Target, a MoaD/ThiS family protein from Actinomycetota: MNVRVRVPTQLRDLVAGASVIEVSVGSASDRVTTVATVLDALATQHPALERRIREEQGQTRPHVNVFVGSDNVRDRDGPATPVHASEELSIIPAVSGG

Starting antibody Fv, numbered sequentially along each chain: VH: DVQLQESGPSLVKPSQTLSLTCSVTGDSVSSNHWSWIRKFPGNRLEYMGYVFSSGLTTYNPSLKSRISITRDTSKNQYYLDLNSVTTEDTATYYCANYYGTYWGQGTLVTVSA VL: DIVLTQSPATLSVTPGNSVSLSCRASQSVIDDLHWYQQKSHESPRLLIKFANELLSGIPSRFSGSGSGTDFTLSINSVETEDFGMYFCQQAFSWPLTFGGGTKLEIK

Predicted structure:
């Protein structure tokens, strides 16, 4: 299963300039996963990007939002939020100066 | 506060499996990301691999299929198994969280006939 | 694998003096370069993340600088508790790798 992850402009240097990357999770027959599983796979495939998303306790940084489609996962099940194969996961920094 | 403690044998014979335990307190082993790191004689450090809260594992290619990292949530422990050891696997072994902010004290394992 | 070359291998200093430790990466790691201290008979301790972000509880005499391939750990007015090994570590690309270390010792 491949999950599309949209990378914000500020972080694209960490993934060779790509605006969207493909993250492999589970087996090819899987059709759903979780945000946590995608972020764990990201830590293996793009460790630099993952370290900008999650902090020392394994939780998402306070000023980073993760969206599944149009839904902020903080308004859903957080890391347990389902991600279907047709959906896109988006990383959106919330900090305006920093 | 999170504390990590390595335990296991200090001496292993060549060709055997090195098996170590990391006991975790102050956090659930299933709620964080955990690694094994070793320090060779001469101060060279190596990331061996890790297990994530999801159960995903990643291993250093230098260890190929010799390494396995597993966990037991009921005991709040995670484990290192390193197969087919040689004297070159003699090192101090550390358990640590993935991000490097919590470390065990380290345990010296000598591989000798 | 990304190779991190630390220099000097050993640095002798009188307490009160300032020092700089170098780490050079074989390819750009942007700012995914982190510094650890390891004193005798202790575990490694993370000092600085992302080249220049000092961890909570680390004395302000420690600082980091650099980006890309060339990085520096600076210790202003070295104290006796600072002697030990210092390692840089990159988290830009798997496998994560450490430098060979610099030993900071009393002159």
């Amino acid at each position: 299963m491949n999950v599309r992850v949209r990378v914000p402009t500020q972080l694209r240097d960490l993934v060779a300039g790509a605006s969207v990357i493909e993250v492999s999770v589970g087996s090819a027959s899987d059709r759903v996963t979780t945000v946590a599983t995608v972020l764990d796979a990201l830590a293996t495939q793009h460790p630099a990007l993952e370290r900008r998303i999650r902090e020392e306790q394994g939780q998402t940084r306070p000023h980073v939002n993760v969206f599944v489609g149009s839904d902020n996962v903080r308004d859903r099940d957080g890391p347990a939020t389902p991600v279907h194969a047709s959906e896109e996961l988006s990383i959106i920094p919330a900090v305006s100066g920093g | 506060d999170v504390q990590l403690q390595e335990s296991g044998p200090s001496l292993v014979k060549p060709s055997q499996t090195l098996s170590l335990t990391c006991s975790v307190t102050g956090d659930s082993v299933s709620s964080n990301h955990w690694s094994w790191i070793r320090k060779f004689p001469g101060n060279r450090l190596e990331y061996m691999g890790y297990v994530f809260s999801s159960g995903l594992t990643t291993y250093n290619p230098s260890l190929k299929s010799r390494i396995s990292i597993t966990r037991d949530t009921s005991k709040n422990q995670y484990y290192l198994d390193l197969n087919s050891v040689t004297t070159e696997d003699t090192a101090t072994y550390y358990c640590a969280n993935y991000y490097g902010t919590y470390w065990g004290q380290g345990t010296l394992v000598t591989v000798s006939a | 694998d990304i190779v991190l070359t630390q220099s000097p291998a050993t640095l002798s200093v009188t307490p009160g003096n300032s020092v700089s430790l170098s780490c050079r990466a074989s390819q750009s790691v942007i700012d995914d370069l982190h510094w650890y201290q390891q004193k005798s008979h202790e575990s490694p301790r993370l000092l600085i993340k992302f080249a220049n972000e000092l961890l909570s509880g680390i004395p302000s005499r420690f600082s980091g600088s650099g980006s890309g391939t060339d990085f520096t750990l600076s210790i202003n007015s070295v104290e006796t508790e600072d002697f030990g090994m210092y390692f840089c570590q990159q988290a830009f690309s798997w496998p994560l790798t450490f430098g060979g270390g610099t030993k900071l010792e009393i002159k």

All structures and binding outcomes here were computational predictions, and none was measured.

## Round 1

Light-chain L55R changed a CDR-L2 leucine with no stable target contact. Binding held steady, per the model, and the starting design remained the baseline. The arginine found no lasting partner either, which probably explained the result.

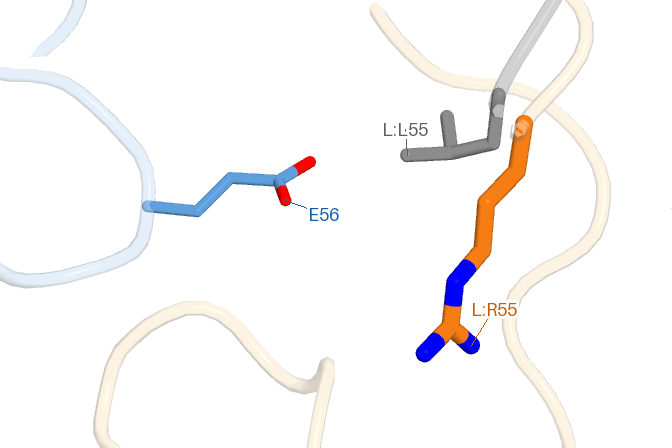
Light-chain L55R near target E56, with the old side chain gray, the new one orange and the target blue. Each close-up shows one of several predicted models, with close polar atoms joined by dashes; the description keeps to bonds found in a majority of the models.

## Round 2

Light-chain D31E/F92N changed an aspartate salt-bridged to target R52 and a phenylalanine resting on target A48. In silico, affinity stayed about the same, and neither change was kept. Glutamate preserved the bridge, while asparagine only grazed target P47 and A48, suggesting that the ring was dispensable here.

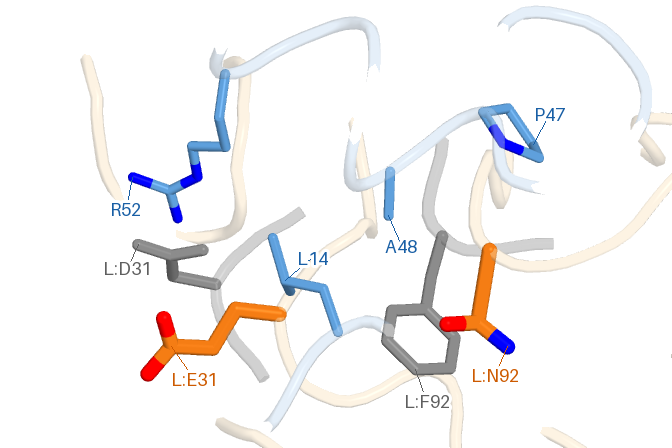
Light-chain D31E/F92N with target L14, P47, A48 and R52.

## Round 3

Heavy-chain T101H replaced a CDR-H3 threonine lying against target E56. The takeaway was unchanged predicted binding, so the baseline stood. Histidine also lay against E56. New heavy-chain contacts with target R51, R54 and Q57 may have offset the loss of light-chain K49's salt bridge to E56.

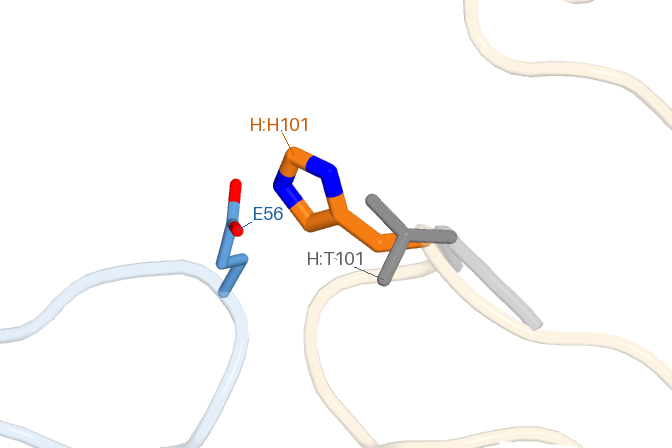
Heavy-chain T101H beside target E56.

## Round 4

Heavy-chain Y99N was tried with light-chain A91V/S93I. The tyrosine had hydrogen-bonded to target E50 and touched E56 and G58; the alanine had a backbone bond to target A48 and touched R51; the serine had grazed target P47. Binding dropped sharply, per the model, and the set was discarded. No reliable pose emerged, leaving the cause unresolved.

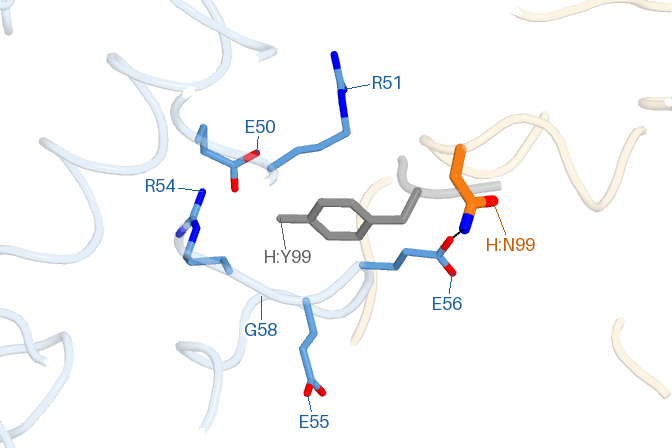
Heavy-chain Y99N among target E50, E56 and G58.

## Round 5

Heavy-chain L56F and light-chain I30F/F50W enlarged side chains touching target D40 and A41, D13 and L14, and R51 and R52, respectively. In silico, affinity rose, and this became the baseline.

Heavy-chain F56 covered target A41 and T44, light-chain F30 stayed on target D13 and L14, and light-chain W50 lay against target R51, which gained a salt bridge from light-chain D31. Broader aromatic surfaces plausibly outweighed some lost heavy-chain hydrogen bonds, though no change was isolated.

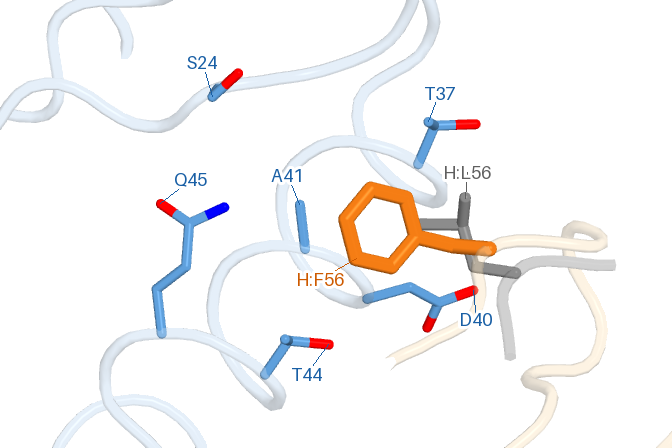
Heavy-chain L56F with target D40, A41 and T44.

## Round 6

Heavy-chain F52I and light-chain D31N/D32W replaced a ring on target D40, A43 and T44, and aspartates paired with target R51 and R52. The takeaway was far weaker predicted binding, and the baseline stayed. The variant could not be placed confidently; removing negative charge opposite the arginines was a likely contributor.

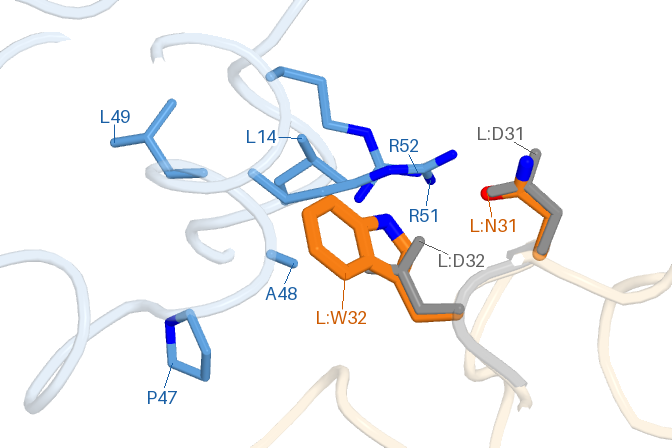
Light-chain D31N/D32W overlaid on the earlier pose, near target A48, R51 and R52.

## Round 7

Light-chain D32W was tried alone, replacing a CDR-L1 partner of target R51 and R52. Binding fell steeply, per the model, and the change was dropped. Again there was no dependable pose. This change sufficed to disrupt the modelled complex, probably through lost charge, added bulk or both.

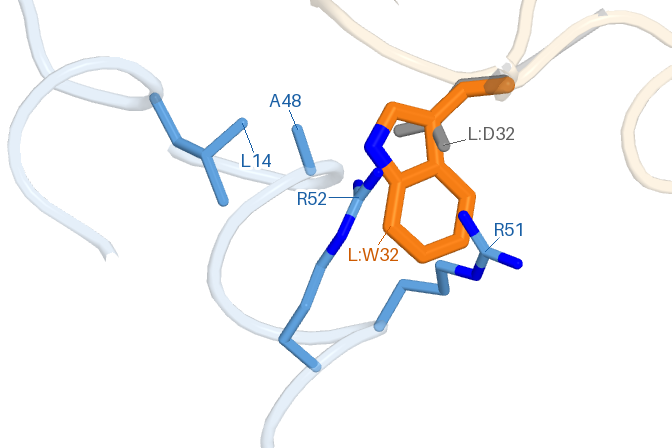
Light-chain D32W overlaid on the earlier pose, near target L14, A48, R51 and R52.

## Round 8

Heavy-chain F52R came with light-chain F92R/W94L. Heavy-chain F52 had covered target D40, A43 and T44. Light-chain F92 had touched target L14 and bonded to the A48 backbone, while light-chain W94 had skimmed target T44 and P47. In silico, affinity fell greatly, and nothing was kept. The pose was uncertain, but arginines may have suited these partly nonpolar patches poorly.

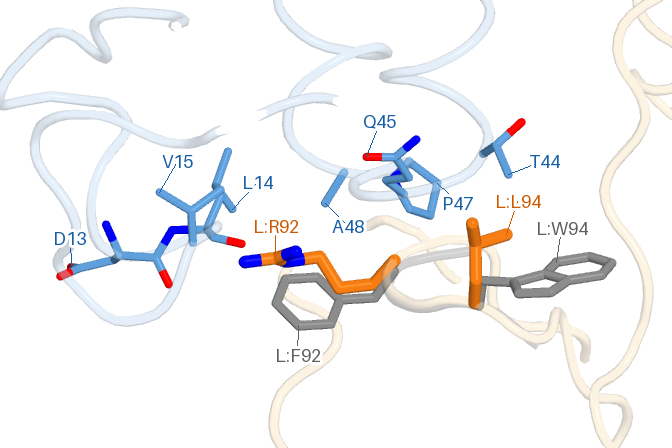
Light-chain F92R/W94L overlaid on the earlier pose, near target L14, T44, P47 and A48.

## Round 9

Heavy-chain F56S/Y99N replaced a ring on target A41 and T44 and a tyrosine bonded to the backbone of target E56. The takeaway was a large predicted loss of binding, and the pair was rejected. No trustworthy pose formed. Small polar residues presumably could not supply the packing of one or both rings.

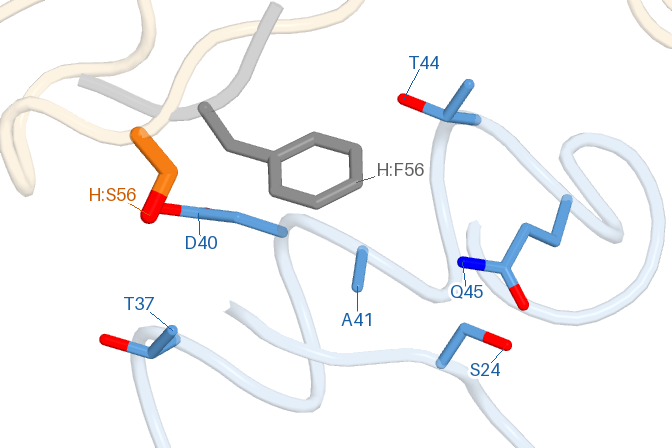
Heavy-chain F56S with target D40, A41 and T44.

## Round 10

Heavy-chain Y98W was tried with light-chain F92W. The tyrosine had brushed target A43 and P47, and the phenylalanine had contacted target L14 and A48. Binding dropped heavily, per the model, so the baseline held. Without a credible pose, crowding by the larger rings remained only a guess.

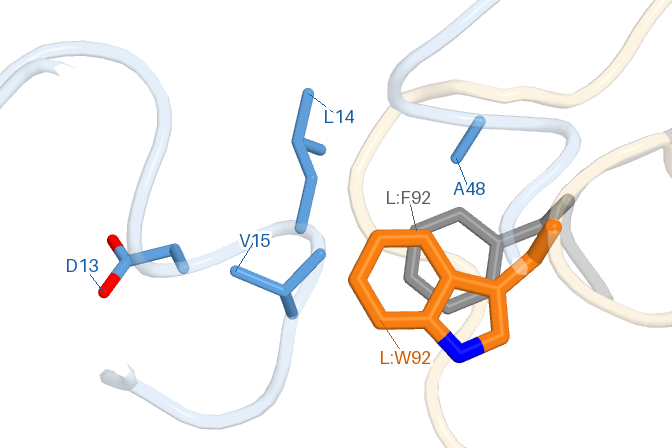
Light-chain F92W near target D13, L14, V15 and A48.

## Round 11

Heavy-chain Y98R changed the same CDR-H3 tyrosine at the edge of target A43 and P47. In silico, affinity increased, and the change entered the baseline. The arginine formed a salt bridge with target E50, apparently worth more than its proximity to the positive target R54 and the contacts lost elsewhere.

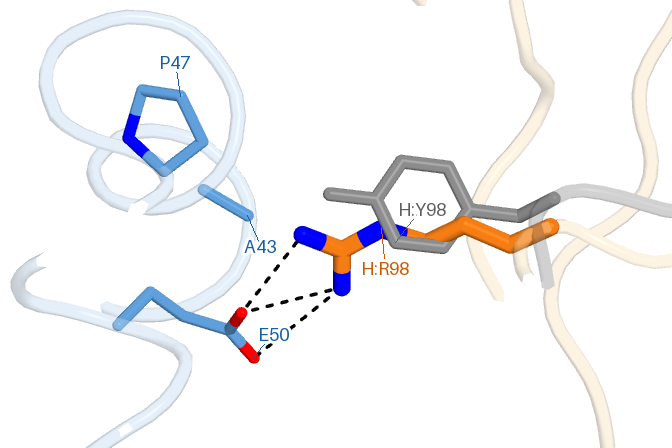
Heavy-chain Y98R with target A43, P47 and E50.

## Round 12

Heavy-chain N32E and light-chain D31I replaced an asparagine grazing target E56 and Q57 and an aspartate bridging target R51 and R52. The takeaway was weaker predicted binding, and neither was retained. Glutamate hardly reached target Q57, isoleucine merely brushed target R52, and light-chain D32 lost its bridge to target R51. Reduced charge pairing was the likeliest cause.

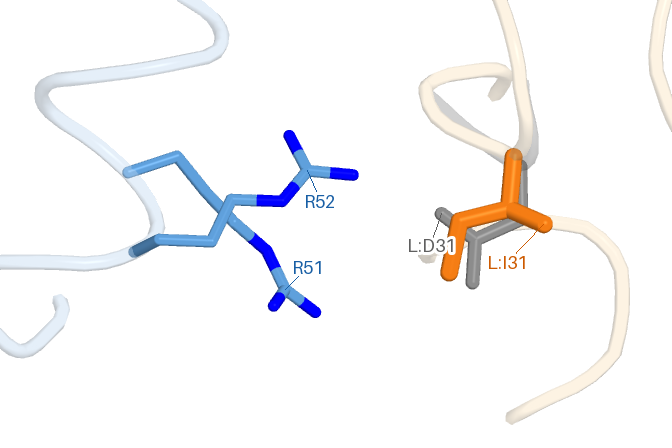
Light-chain D31I beside target R51 and R52.

## Round 13

Light-chain W50F/W94Y was tried. The first tryptophan had lain on target R51 and hydrogen-bonded to target E56; the second had skimmed target T44 and P47. Binding dropped sharply, per the model, and the pair was discarded.

Tyrosine gained a bond to the target A43 backbone, but phenylalanine, lacking the indole NH, could not bond to E56. Light-chain D31 and D32 also lost their bridges to R51. These losses probably dominated.

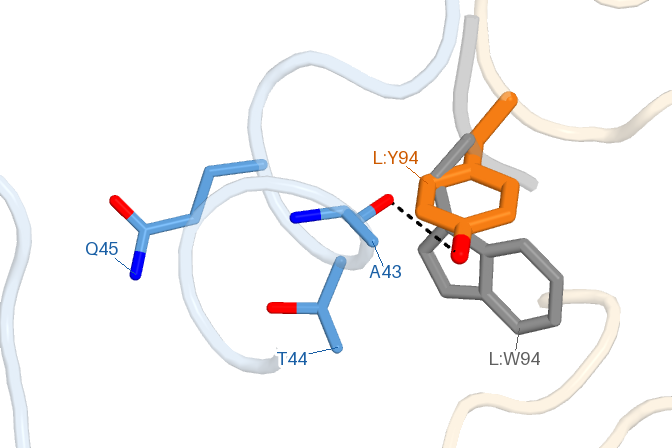
Light-chain W94Y with target A43, T44 and Q45.

## Round 14

Heavy-chain F52L and light-chain F30L replaced rings on target D40 and A43 and on target D13 and L14, respectively. In silico, affinity was essentially unaltered, and the baseline stayed. The leucines held only D40 and L14, but new heavy-chain hydrogen bonds to target A43, T44 and E56 may have compensated.

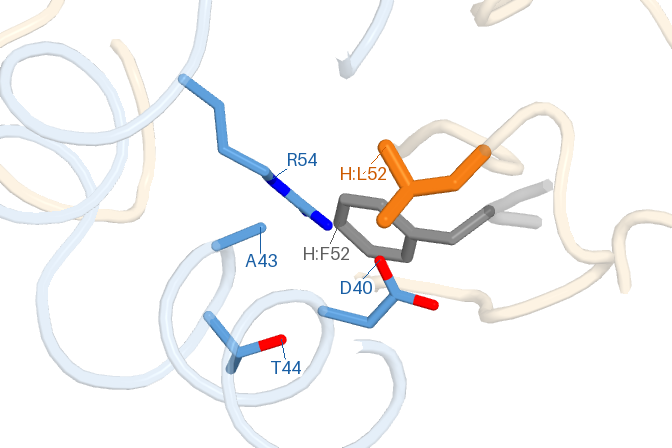
Heavy-chain F52L near target D40, A43, T44 and R54.

## Round 15

Heavy-chain T101H and light-chain L96Y changed residues with no persistent target contact in the baseline. The takeaway was improved predicted binding, and both were carried forward. Histidine hydrogen-bonded to target E56, tyrosine settled on target P47, and heavy-chain T58 regained its bond to target T44. Since T101H had been neutral in round 3, the gain may have needed the tyrosine or the intervening changes.

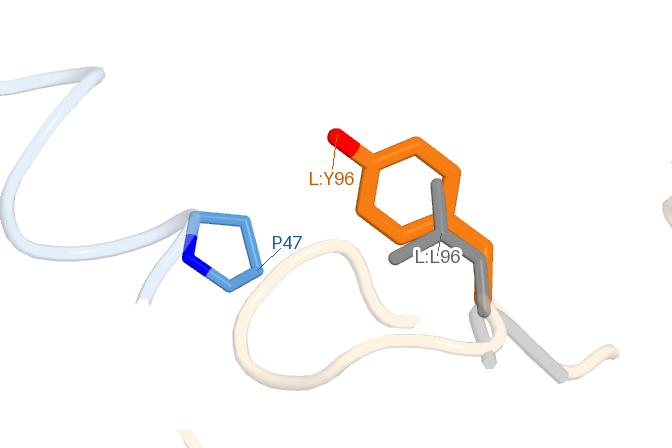
Light-chain L96Y beside target P47.

## Round 16

Heavy-chain S54Y was tried at a CDR-H2 serine hydrogen-bonded to target D40. Binding dropped, per the model, so serine stayed. Tyrosine scarcely touched D40, suggesting that its hydroxyl sat too far out to replace the bond.

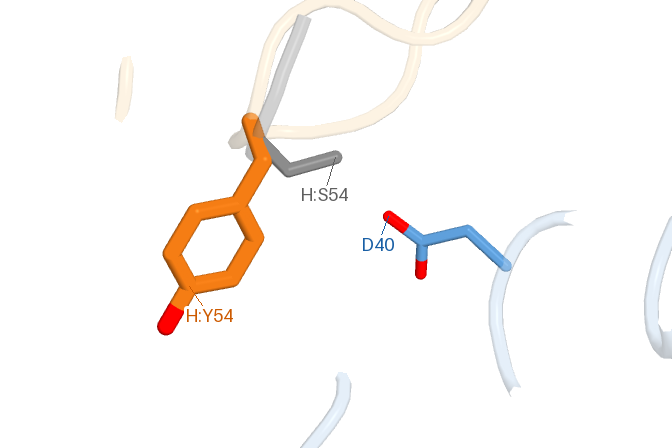
Heavy-chain S54Y beside target D40.

## Round 17

Heavy-chain Y50N/T58K came with light-chain F92G. The tyrosine had grazed target A43, the threonine had hydrogen-bonded to target T44, and the phenylalanine had held target A48 through packing and a backbone bond. In silico, affinity declined, and the set was dropped. Asparagine made no stable contact, lysine touched T44 without bonding, and glycine only brushed target P47 and A48. The missing hydrogen bonds plausibly contributed.

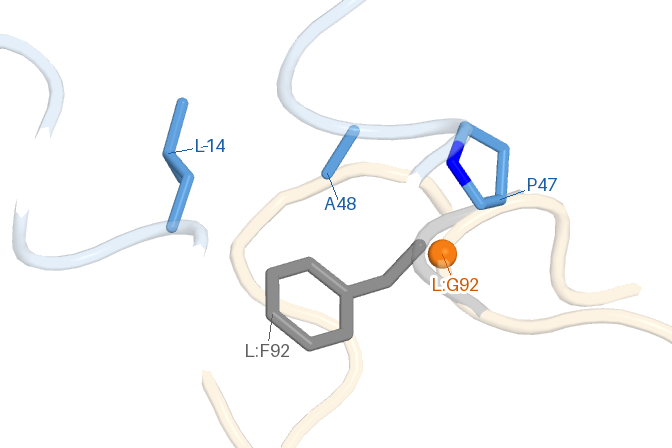
Light-chain F92G with target L14, P47 and A48.

## Round 18

Heavy-chain F56L/H101T and light-chain W50F restored starting residues. The phenylalanine had covered target D40 and A41, the histidine and tryptophan had hydrogen-bonded to target E56, and the tryptophan had also lain on target R51. The takeaway was much weaker predicted binding, and the baseline stood.

Packing on D40, A41 and R51 survived, but those E56 bonds vanished, as did light-chain F92's backbone bond to target A48. Together with round 13, this pointed toward light-chain W50 without isolating it.

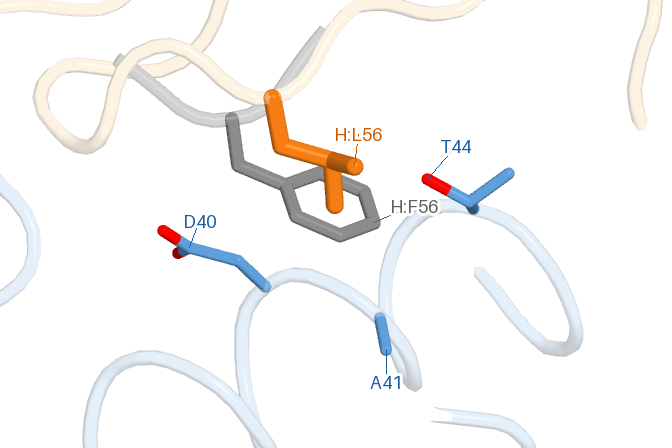
Heavy-chain F56L with target D40, A41 and T44.

## Final design

The best design carried heavy-chain L56F/Y98R/T101H and light-chain I30F/F50W/L96Y. It had a confidently modelled interface and was predicted to bind far better than the start.

Final sequence: VH: DVQLQESGPSLVKPSQTLSLTCSVTGDSVSSNHWSWIRKFPGNRLEYMGYVFSSGFTTYNPSLKSRISITRDTSKNQYYLDLNSVTTEDTATYYCANRYGHYWGQGTLVTVSA VL: DIVLTQSPATLSVTPGNSVSLSCRASQSVFDDLHWYQQKSHESPRLLIKWANELLSGIPSRFSGSGSGTDFTLSINSVETEDFGMYFCQQAFSWPYTFGGGTKLEIK

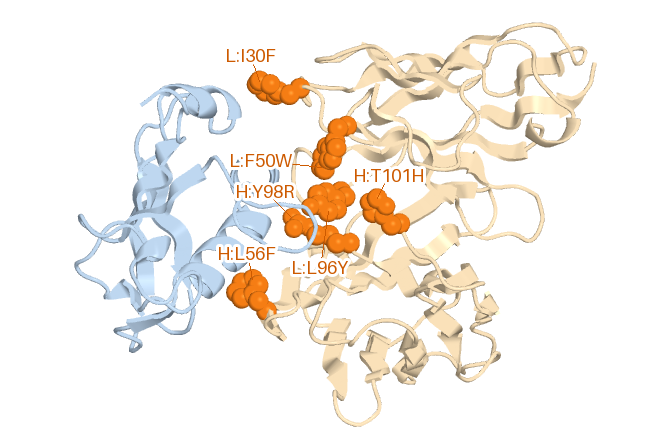
The final complex, with the target pale blue, the binder pale orange and the changed side chains as orange spheres.

The predictions favored matching the charges on the target's helical surface: acidic residues at light-chain 31 and 32 for target R51 and R52, and arginine at heavy-chain 98 for target E50. Target loop residue E56 suited hydrogen-bond donors at light-chain W50 and heavy-chain H101, alongside the charge of light-chain K49 and the ring of heavy-chain Y99.

They also favored short hydroxyl side chains at heavy-chain 54 and 58 for target D40 and T44, and aromatics at heavy-chain 56 and light-chain 96 for target A41 and P47, although most of this evidence came from combined changes. Leucine was tolerated at heavy-chain 52 and light-chain 30.

The clearest things to avoid were tryptophan at light-chain 32 and tyrosine at heavy-chain 54. Predicted binding also fell in every combination that neutralized light-chain D31 or replaced light-chain W50, light-chain W94 or heavy-chain Y99.